Engineer: The target is a DUF4174 domain-containing protein from Acetobacteraceae.

Target sequence: MALGLMTLMGATQSPSRLVIVVGQPNDPRVIQQHATLDQDAAALRERDVVVRGMTPEAAQHEWPDPGDKPEVIFEVLLIGKDGGVKLRRTTPVASSEITRLIDTMPMRQREMK

Starting antibody Fv, numbered sequentially along each chain: VH: QVQLLQSGAELVRPGASVTLSCKASGYTFIFSTIHWVKQTPVRGLDWIGAFNLISDYTASNQKVKGRAILTADKSSSTAYMELRSLTSEDSAVYYCTRQKLGGIMDVWGTGTTVTVSS VL: DVLMTQTPLSLPVSLGGQASISCRSSQSLVSDDGESSLEWYLQKPGQSPKLLIYKGSKRFSGVPDRFSGSGSGTDFTLKISRVETEDLGVYYCFQRAQYTRTFGGGTKLEIK

Predicted starting complex, target first:
Amino acid sequence: MALGLMTLMGATQSPSRLVIVVGQPNDPRVIQQHATLDQDAAALRERDVVVRGMTPEAAQHEWPDPGDKPEVIFEVLLIGKDGGVKLRRTTPVASSEITRLIDTMPMRQREMK
Amino acid sequence: QVQLLQSGAELVRPGASVTLSCKASGYTFIFSTIHWVKQTPVRGLDWIGAFNLISDYTASNQKVKGRAILTADKSSSTAYMELRSLTSEDSAVYYCTRQKLGGIMDVWGTGTTVTVSS
Amino acid sequence: DVLMTQTPLSLPVSLGGQASISCRSSQSLVSDDGESSLEWYLQKPGQSPKLLIYKGSKRFSGVPDRFSGSGSGTDFTLKISRVETEDLGVYYCFQRAQYTRTFGGGTKLEIK
């Protein structure tokens, strides 16, 4: 029963790659991007991808790479396991483009061996 | 102003456990990864582990695997490292440092000195 | 784990002189974006470490241009021109090409 269940505190799963969809929740591009990613969830999960949404305000406030930023309305970013930005687009991106990009990465290629 | 405030010095006995805290302020805690780094005079800096607050993934190096438990309280913007079964080799200064999403380790805490003695 | 080897361990220099610190990794540090996942940190006496260089050669905000990083793959160099007293401390290279990060053993920069 429930007494036998033990949650390992500090236990680790696979490290994650992140796909961040920046935009207002009602933005049609945000809706389209999430729908596209959801349809290919198995392929993304197999590559350790976690998908998250952010509003433009949150992204602009917390996102790295300061420089002079124009107003951001919609973006899609891929963050690698090393924490670096691997892809940054201002229009929706096909899941296959994301998975193909990941498959070229040295860390991904080591994982597949 | 971004800050990481670490808990005060600890004096502990071998075999005991210690929990170190790292309270973040001045930025959005959950869009970052907190790293823990050990420092001794002999070995210099050693990366201990990290807690990615976006994905909730945690990892630690092989030297402390199983003894180091990394947790966080997102509501108080505080990261924790519990280190169990302490030996004299665990006597060190321990730093927390944050990595912004898509960024680098740019802000460091002030360090917590842990002394393990019989 | 990626082994990071720094040389020298101790580097005495004259004020105004030049310092050169080597860092070698046991594996390539070329990351997923083709850049080198190599950083340099300085820890001054009594202070927390501070980032100097990232991606092998890029200076972090506020770092004087007398600090320069070079190299790629497995072989990296940090050069400091016109060494000042504020540059004294221990320099560490650091890799994040692998998920498990590692530091080099450190190089103590000190006055002759």

Analyst: Every structure and binding outcome here is computed rather than measured.

Engineer: What does heavy Ile54→Asn do?

Analyst: Computed binding drops sharply. In CDR-H2, Ile54 rests against target Leu18 while its backbone hydrogen-bonds to target Arg52. With Asn, the antibody has no reliable placement. A polar amide is probably a poor partner for that leucine.

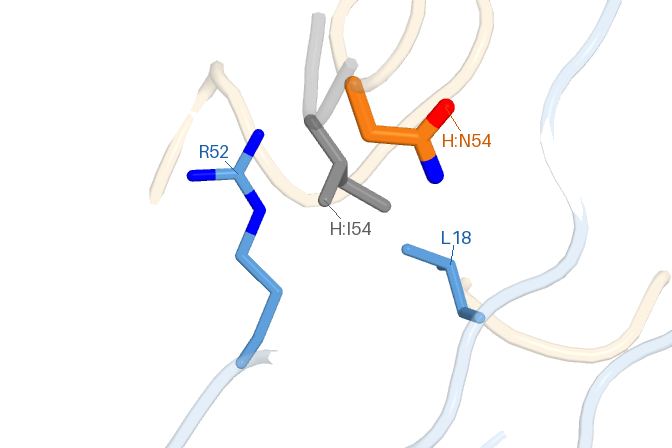
Heavy Ile54→Asn beside target Leu18 and Arg52, with the old side chain gray, the new one orange and target residues blue. Each close-up shows one of several predicted models, with close polar atoms joined by dashes; the text counts only contacts that most of the models share.

Engineer: And light Ser31→Glu + Ala97→Leu?

Analyst: Computed binding falls steeply. Ser31 in CDR-L1 grazes target Asp82, Lys86 and Pro106, and Ala97 in CDR-L3 brushes target Met107. The variant cannot be positioned with confidence. Glu might repel Asp82, or Leu might crowd the surface, but the two effects can't be separated.

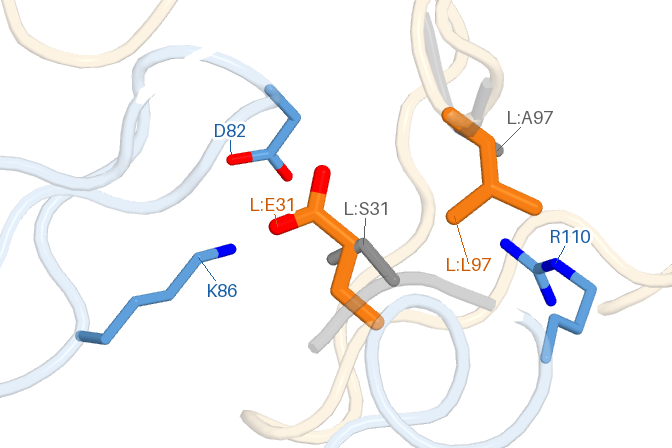
Light Ser31→Glu + Ala97→Leu laid onto the earlier pose, near target Asp82, Lys86 and Arg110.

Engineer: How about heavy Tyr57→Asn + light Val30→Ile?

Analyst: Computed binding holds about level. Tyr57 in CDR-H2 lies along target Gln13, Ser14 and Pro15, bonding to the Gln13 backbone. Asn covers less of that loop but hydrogen-bonds to target Gln13 and Ser16, perhaps an even trade. Light Ile30 just reaches target Pro106, while light Asp32 loses its hold on target Pro106 and Met107. The template, our best design so far, remains the starting antibody.

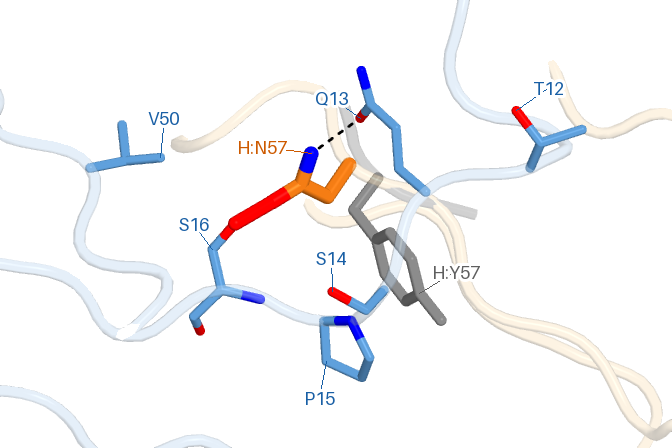
Heavy Tyr57→Asn by the target stretch from Thr12 to Ser16.

Engineer: What about heavy Thr28→Ile + light Val30→Ile?

Analyst: There is little change in computed binding. In CDR-H1, Ile28 keeps threonine's side-chain contact and backbone hydrogen bond with target Glu62, and also reaches target Ala58. A backbone bond needs no particular side chain, which may explain the tolerance. Neither Val nor Ile at light 30 steadily meets the target.

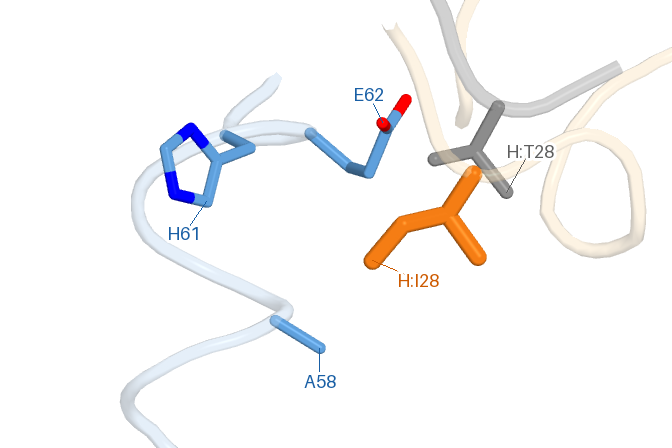
Heavy Thr28→Ile near target Ala58, His61 and Glu62.

Engineer: Heavy Leu101→Glu + heavy Gly102→Gln + light Ala97→His?

Analyst: Computed binding goes far down, and no dependable complex emerges. Leu101 in CDR-H3 sits against target Ile20 and Ile79, a greasy patch where burying a charge should be costly. Gly102 skims target Pro64, Ile79, Gly83 and Val85, and light Ala97 skims target Met107, so larger residues might not fit. Any of the swaps could contribute.

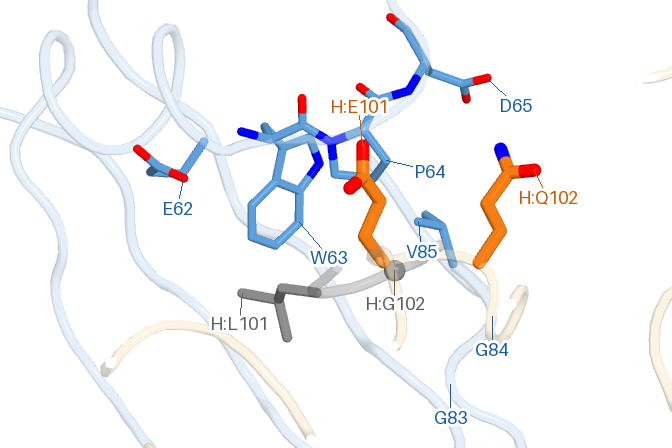
Heavy Leu101→Glu + Gly102→Gln laid onto the earlier pose, near target Trp63, Pro64, Gly83 and Val85.

Engineer: What happens with heavy Ser55→Gly + Leu101→Ile?

Analyst: Computed binding goes up, and this becomes the template. Ile101 keeps target Ile20 and Ile79 and adds target Met54, suggesting fuller coverage of the hydrophobic patch. Gly55, like the serine, only brushes target Leu18 and Arg52. The gain comes despite light Asp32 letting go of target Pro106 and Met107, and neither swap can take sole credit.

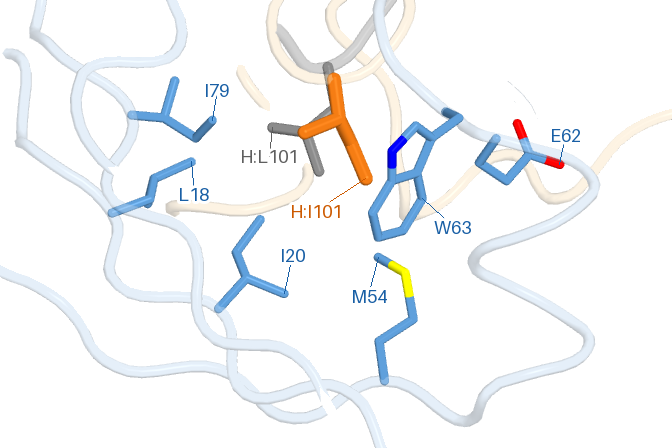
Heavy Leu101→Ile among target Ile20, Met54, Trp63 and Ile79.

Engineer: And heavy Tyr57→Phe?

Analyst: That raises computed binding, so Phe57 joins the template. Tyr spans target Gln13 through Ser16, whereas Phe settles against target Pro15, Ser16 and Leu18. Losing the hydroxyl may let the ring sit nearer that nonpolar leucine. Heavy Gly55 also gains a backbone hydrogen bond to target Arg52, and heavy Ala59 meets target Pro15. Heavy Ile101 reaches target Trp63, though heavy Lys100 loses its bond to that residue's backbone.

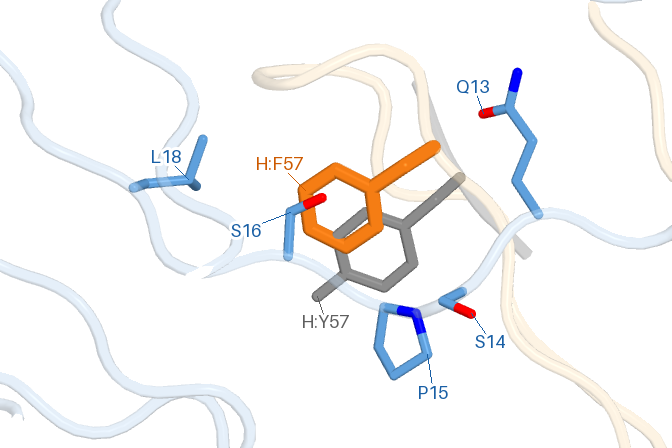
Heavy Tyr57→Phe alongside target Gln13, Ser14, Pro15, Ser16 and Leu18.

Engineer: What does heavy Gly102→Ser give?

Analyst: Computed binding goes down. Glycine lies lightly against target Pro64, Gly83 and Val85, while serine presses on Pro64 and the antibody shifts. Heavy Ile101 trades target Pro64 for Glu62, and heavy Thr28 no longer leans on Glu62. Even a small side chain seems to disturb this fit.

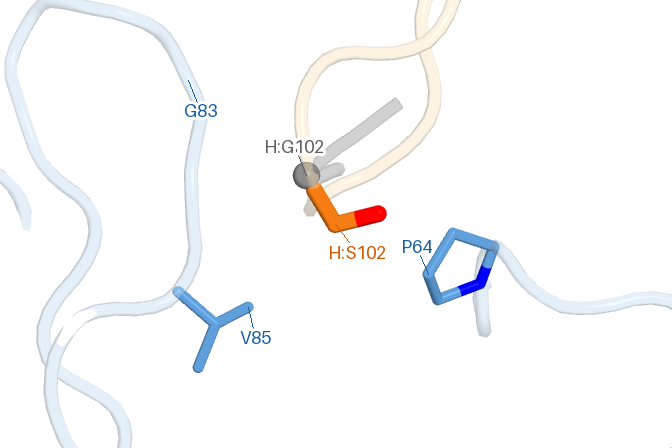
Heavy Gly102→Ser near target Pro64, Gly83 and Val85.

Engineer: How does heavy Ile54→Arg fare?

Analyst: Computed binding plunges, leaving the placement uncertain. In the template, Ile54 nestles against target Leu18 and Arg52 and keeps its backbone bond to Arg52. Arginine would bring a long, positive side chain beside another arginine. Together with the Asn result, this suggests the site prefers a nonpolar residue.

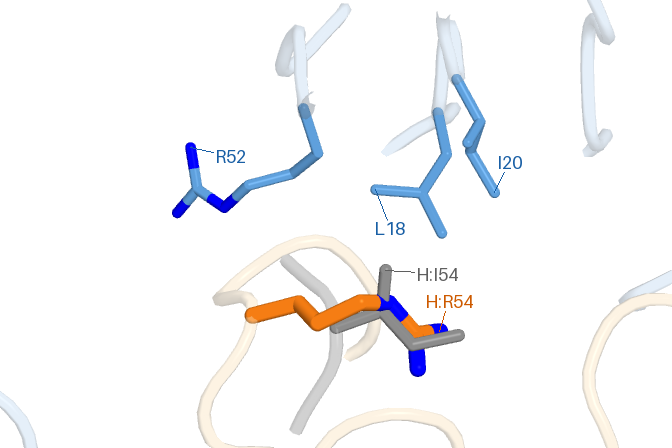
Heavy Ile54→Arg laid onto the earlier pose, near target Leu18, Ile20 and Arg52.

Engineer: Heavy Phe31→Met?

Analyst: Computed binding stays about the same, so the template keeps Phe. In CDR-H1, the ring touches target Met54, Ala58 and Glu62, and methionine retains all but Ala58. Hydrophobic bulk apparently suffices without an aromatic ring.

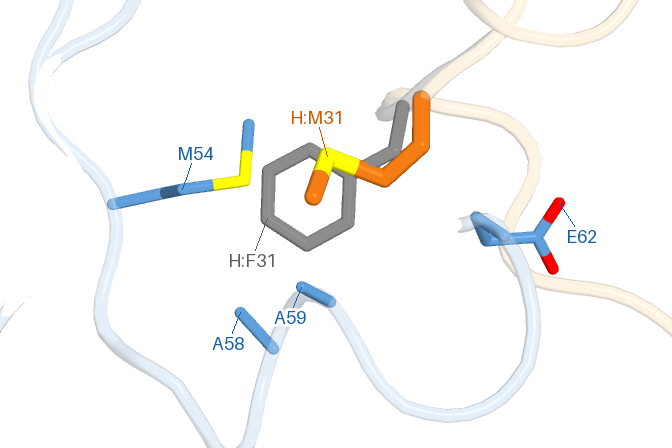
Heavy Phe31→Met against target Met54, Ala58 and Glu62.

Engineer: What about heavy Gly102→Ser + light Ser31→Ala?

Analyst: The pair lowers computed binding. Ser102 again takes up contact with target Pro64 as heavy Ile101 loses it, and a new backbone bond from heavy Gly103 to target Gly83 doesn't compensate. Light Ala31 grazes target Asp82 and Lys86 just as serine does. Since Ser102 alone also lowers the prediction, it is the likelier cause.

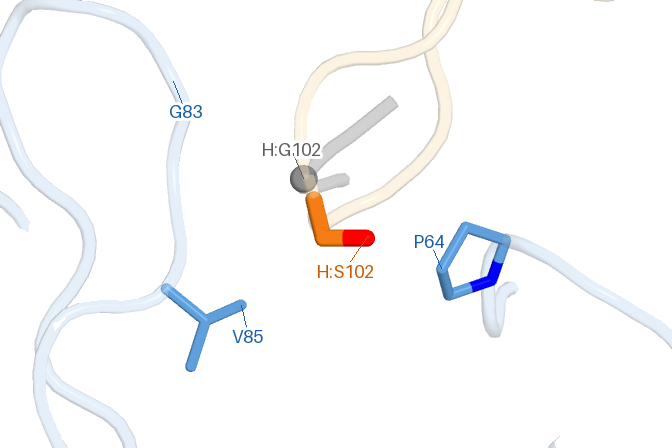
Heavy Gly102→Ser with target Pro64, Gly83 and Val85.

Engineer: And heavy Ala59→Gly + light Arg101→His?

Analyst: Computed binding is essentially unchanged, and the template stands. Gly59 in CDR-H2 gives up most of alanine's contact with target Pro15. In CDR-L3, His101 loses arginine's hydrogen bond to the backbone of target Lys81. Heavy Thr71 newly touches target Leu8, but the contacts don't clearly explain why the losses cost so little.

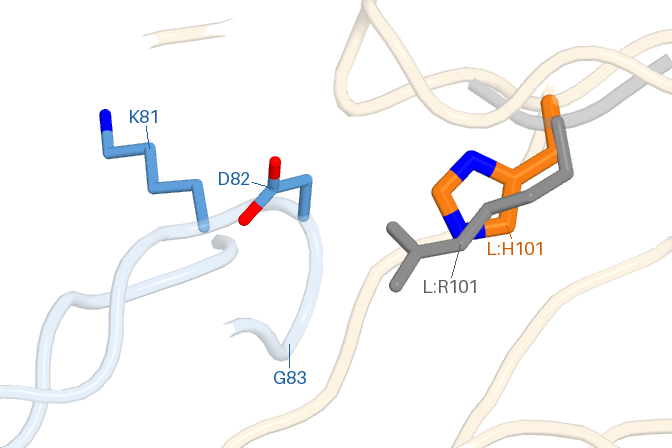
Light Arg101→His near target Lys81, Asp82 and Gly83.

Engineer: What comes of heavy Ile54→Val + Gly55→Lys?

Analyst: A large fall in computed binding, with no trustworthy arrangement of the complex. In the template, both positions hydrogen-bond through their backbones to target Arg52. Valine offers target Leu18 less surface, while lysine adds bulk and positive charge near Arg52. Either could be responsible, so valine alone remains an open question.

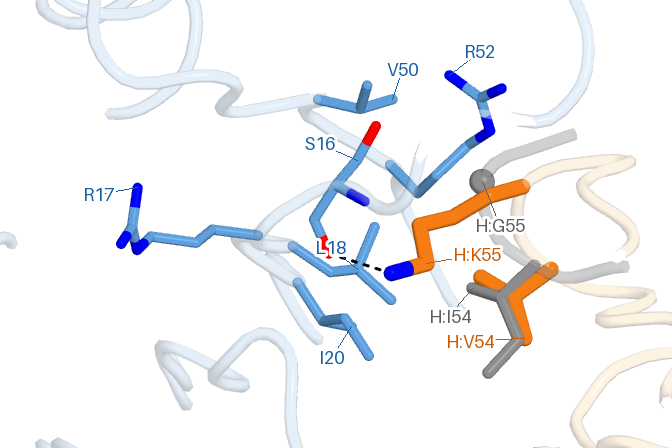
Heavy Ile54→Val + Gly55→Lys laid onto the earlier pose, near target Ser16, Leu18, Val50 and Arg52.

Engineer: Heavy Ala59→Trp + heavy Ile101→Met + light Gln98→Tyr?

Analyst: Computed binding goes up by a wide margin, making this the template. Where Ala59 reaches only target Pro15, tryptophan covers Gln13, Ser14 and Pro15. Flexible Met101 keeps target Ile20, Trp63 and Ile79 and exchanges Pro64 for Met54. In CDR-L3, Tyr98 lies against target Arg110, which glutamine only brushes, and aromatic rings generally pair well with arginine.

Hydrogen bonds also appear from heavy Thr58 to target Gln13, and from heavy Gln99 and light Ser31 to target Asp82. Heavy Phe57 leaves target Leu18, and heavy Lys100 leaves target Glu62. Broader coverage plausibly explains the gain, though no swap is isolated.

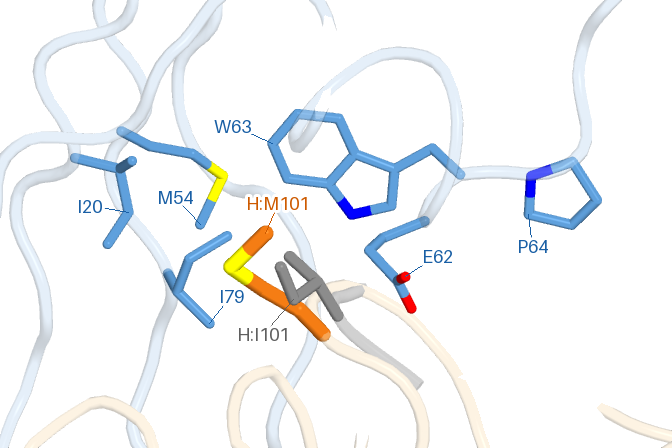
Heavy Ile101→Met among target Ile20, Met54, Trp63, Pro64 and Ile79.

Engineer: And heavy Phe57→His + heavy Met101→Leu + light Tyr98→Val?

Analyst: Computed binding goes down heavily. His57 keeps target Pro15 and Ser16 and even adds hydrogen bonds to Ser16. However, Leu101 misses target Met54, Val98 scarcely reaches target Arg110, and heavy Thr58 loses its bond to target Gln13. The new polar contacts seem unable to offset these losses, but each swap's share is unknown.

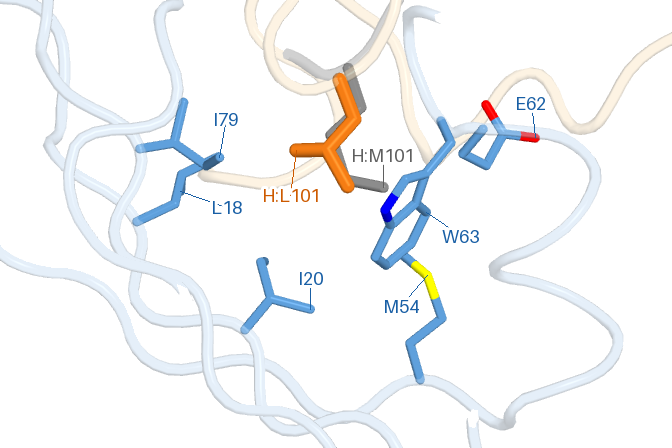
Heavy Met101→Leu among target Ile20, Met54, Trp63 and Ile79.

Engineer: Which design comes out best overall?

Analyst: The one carrying heavy Ser55→Gly + Tyr57→Phe + Ala59→Trp + Leu101→Met with light Gln98→Tyr. Its computed binding is far above the starting antibody's, and its interface is confidently predicted.

Final sequence: VH: QVQLLQSGAELVRPGASVTLSCKASGYTFIFSTIHWVKQTPVRGLDWIGAFNLIGDFTWSNQKVKGRAILTADKSSSTAYMELRSLTSEDSAVYYCTRQKMGGIMDVWGTGTTVTVSS VL: DVLMTQTPLSLPVSLGGQASISCRSSQSLVSDDGESSLEWYLQKPGQSPKLLIYKGSKRFSGVPDRFSGSGSGTDFTLKISRVETEDLGVYYCFQRAYYTRTFGGGTKLEIK

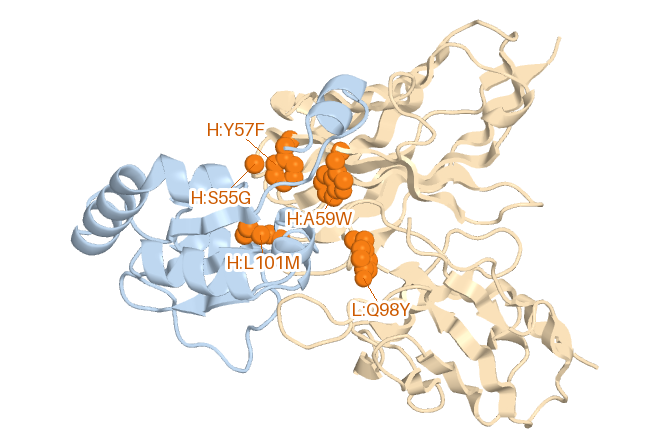
The whole final complex, with the target pale blue, the binder pale orange and side chains that differ from the start as orange spheres.

Engineer: So what does this target want from a binder?

Analyst: The predictions favor nonpolar contact from the heavy chain. That means Ile54 against target Leu18, Phe or Met at heavy 31 by target Met54, and a hydrophobic heavy 101 over target Ile20, Met54, Trp63 and Ile79, with Met in the best combination. They favor Phe57 and Trp59 along the target's Pro15 loop, glycine at heavy 102, and preserved backbone bonds from heavy 54 and 55 to target Arg52.

On the light chain, the best model sets Tyr98 against target Arg110 and Tyr99 against target Pro15, Lys81 and Met107. Polar partners complete the interface: light Ser31, Ser37 and Arg96 for target Asp82, and light Asp33 for target Lys86.

The predictions argue against polar or charged residues at heavy 54 and against even serine at heavy 102. Less certainly, because these appear only in combined swaps, they also disfavor charge at heavy 55, heavy 101 or light 31, and added bulk at light 97.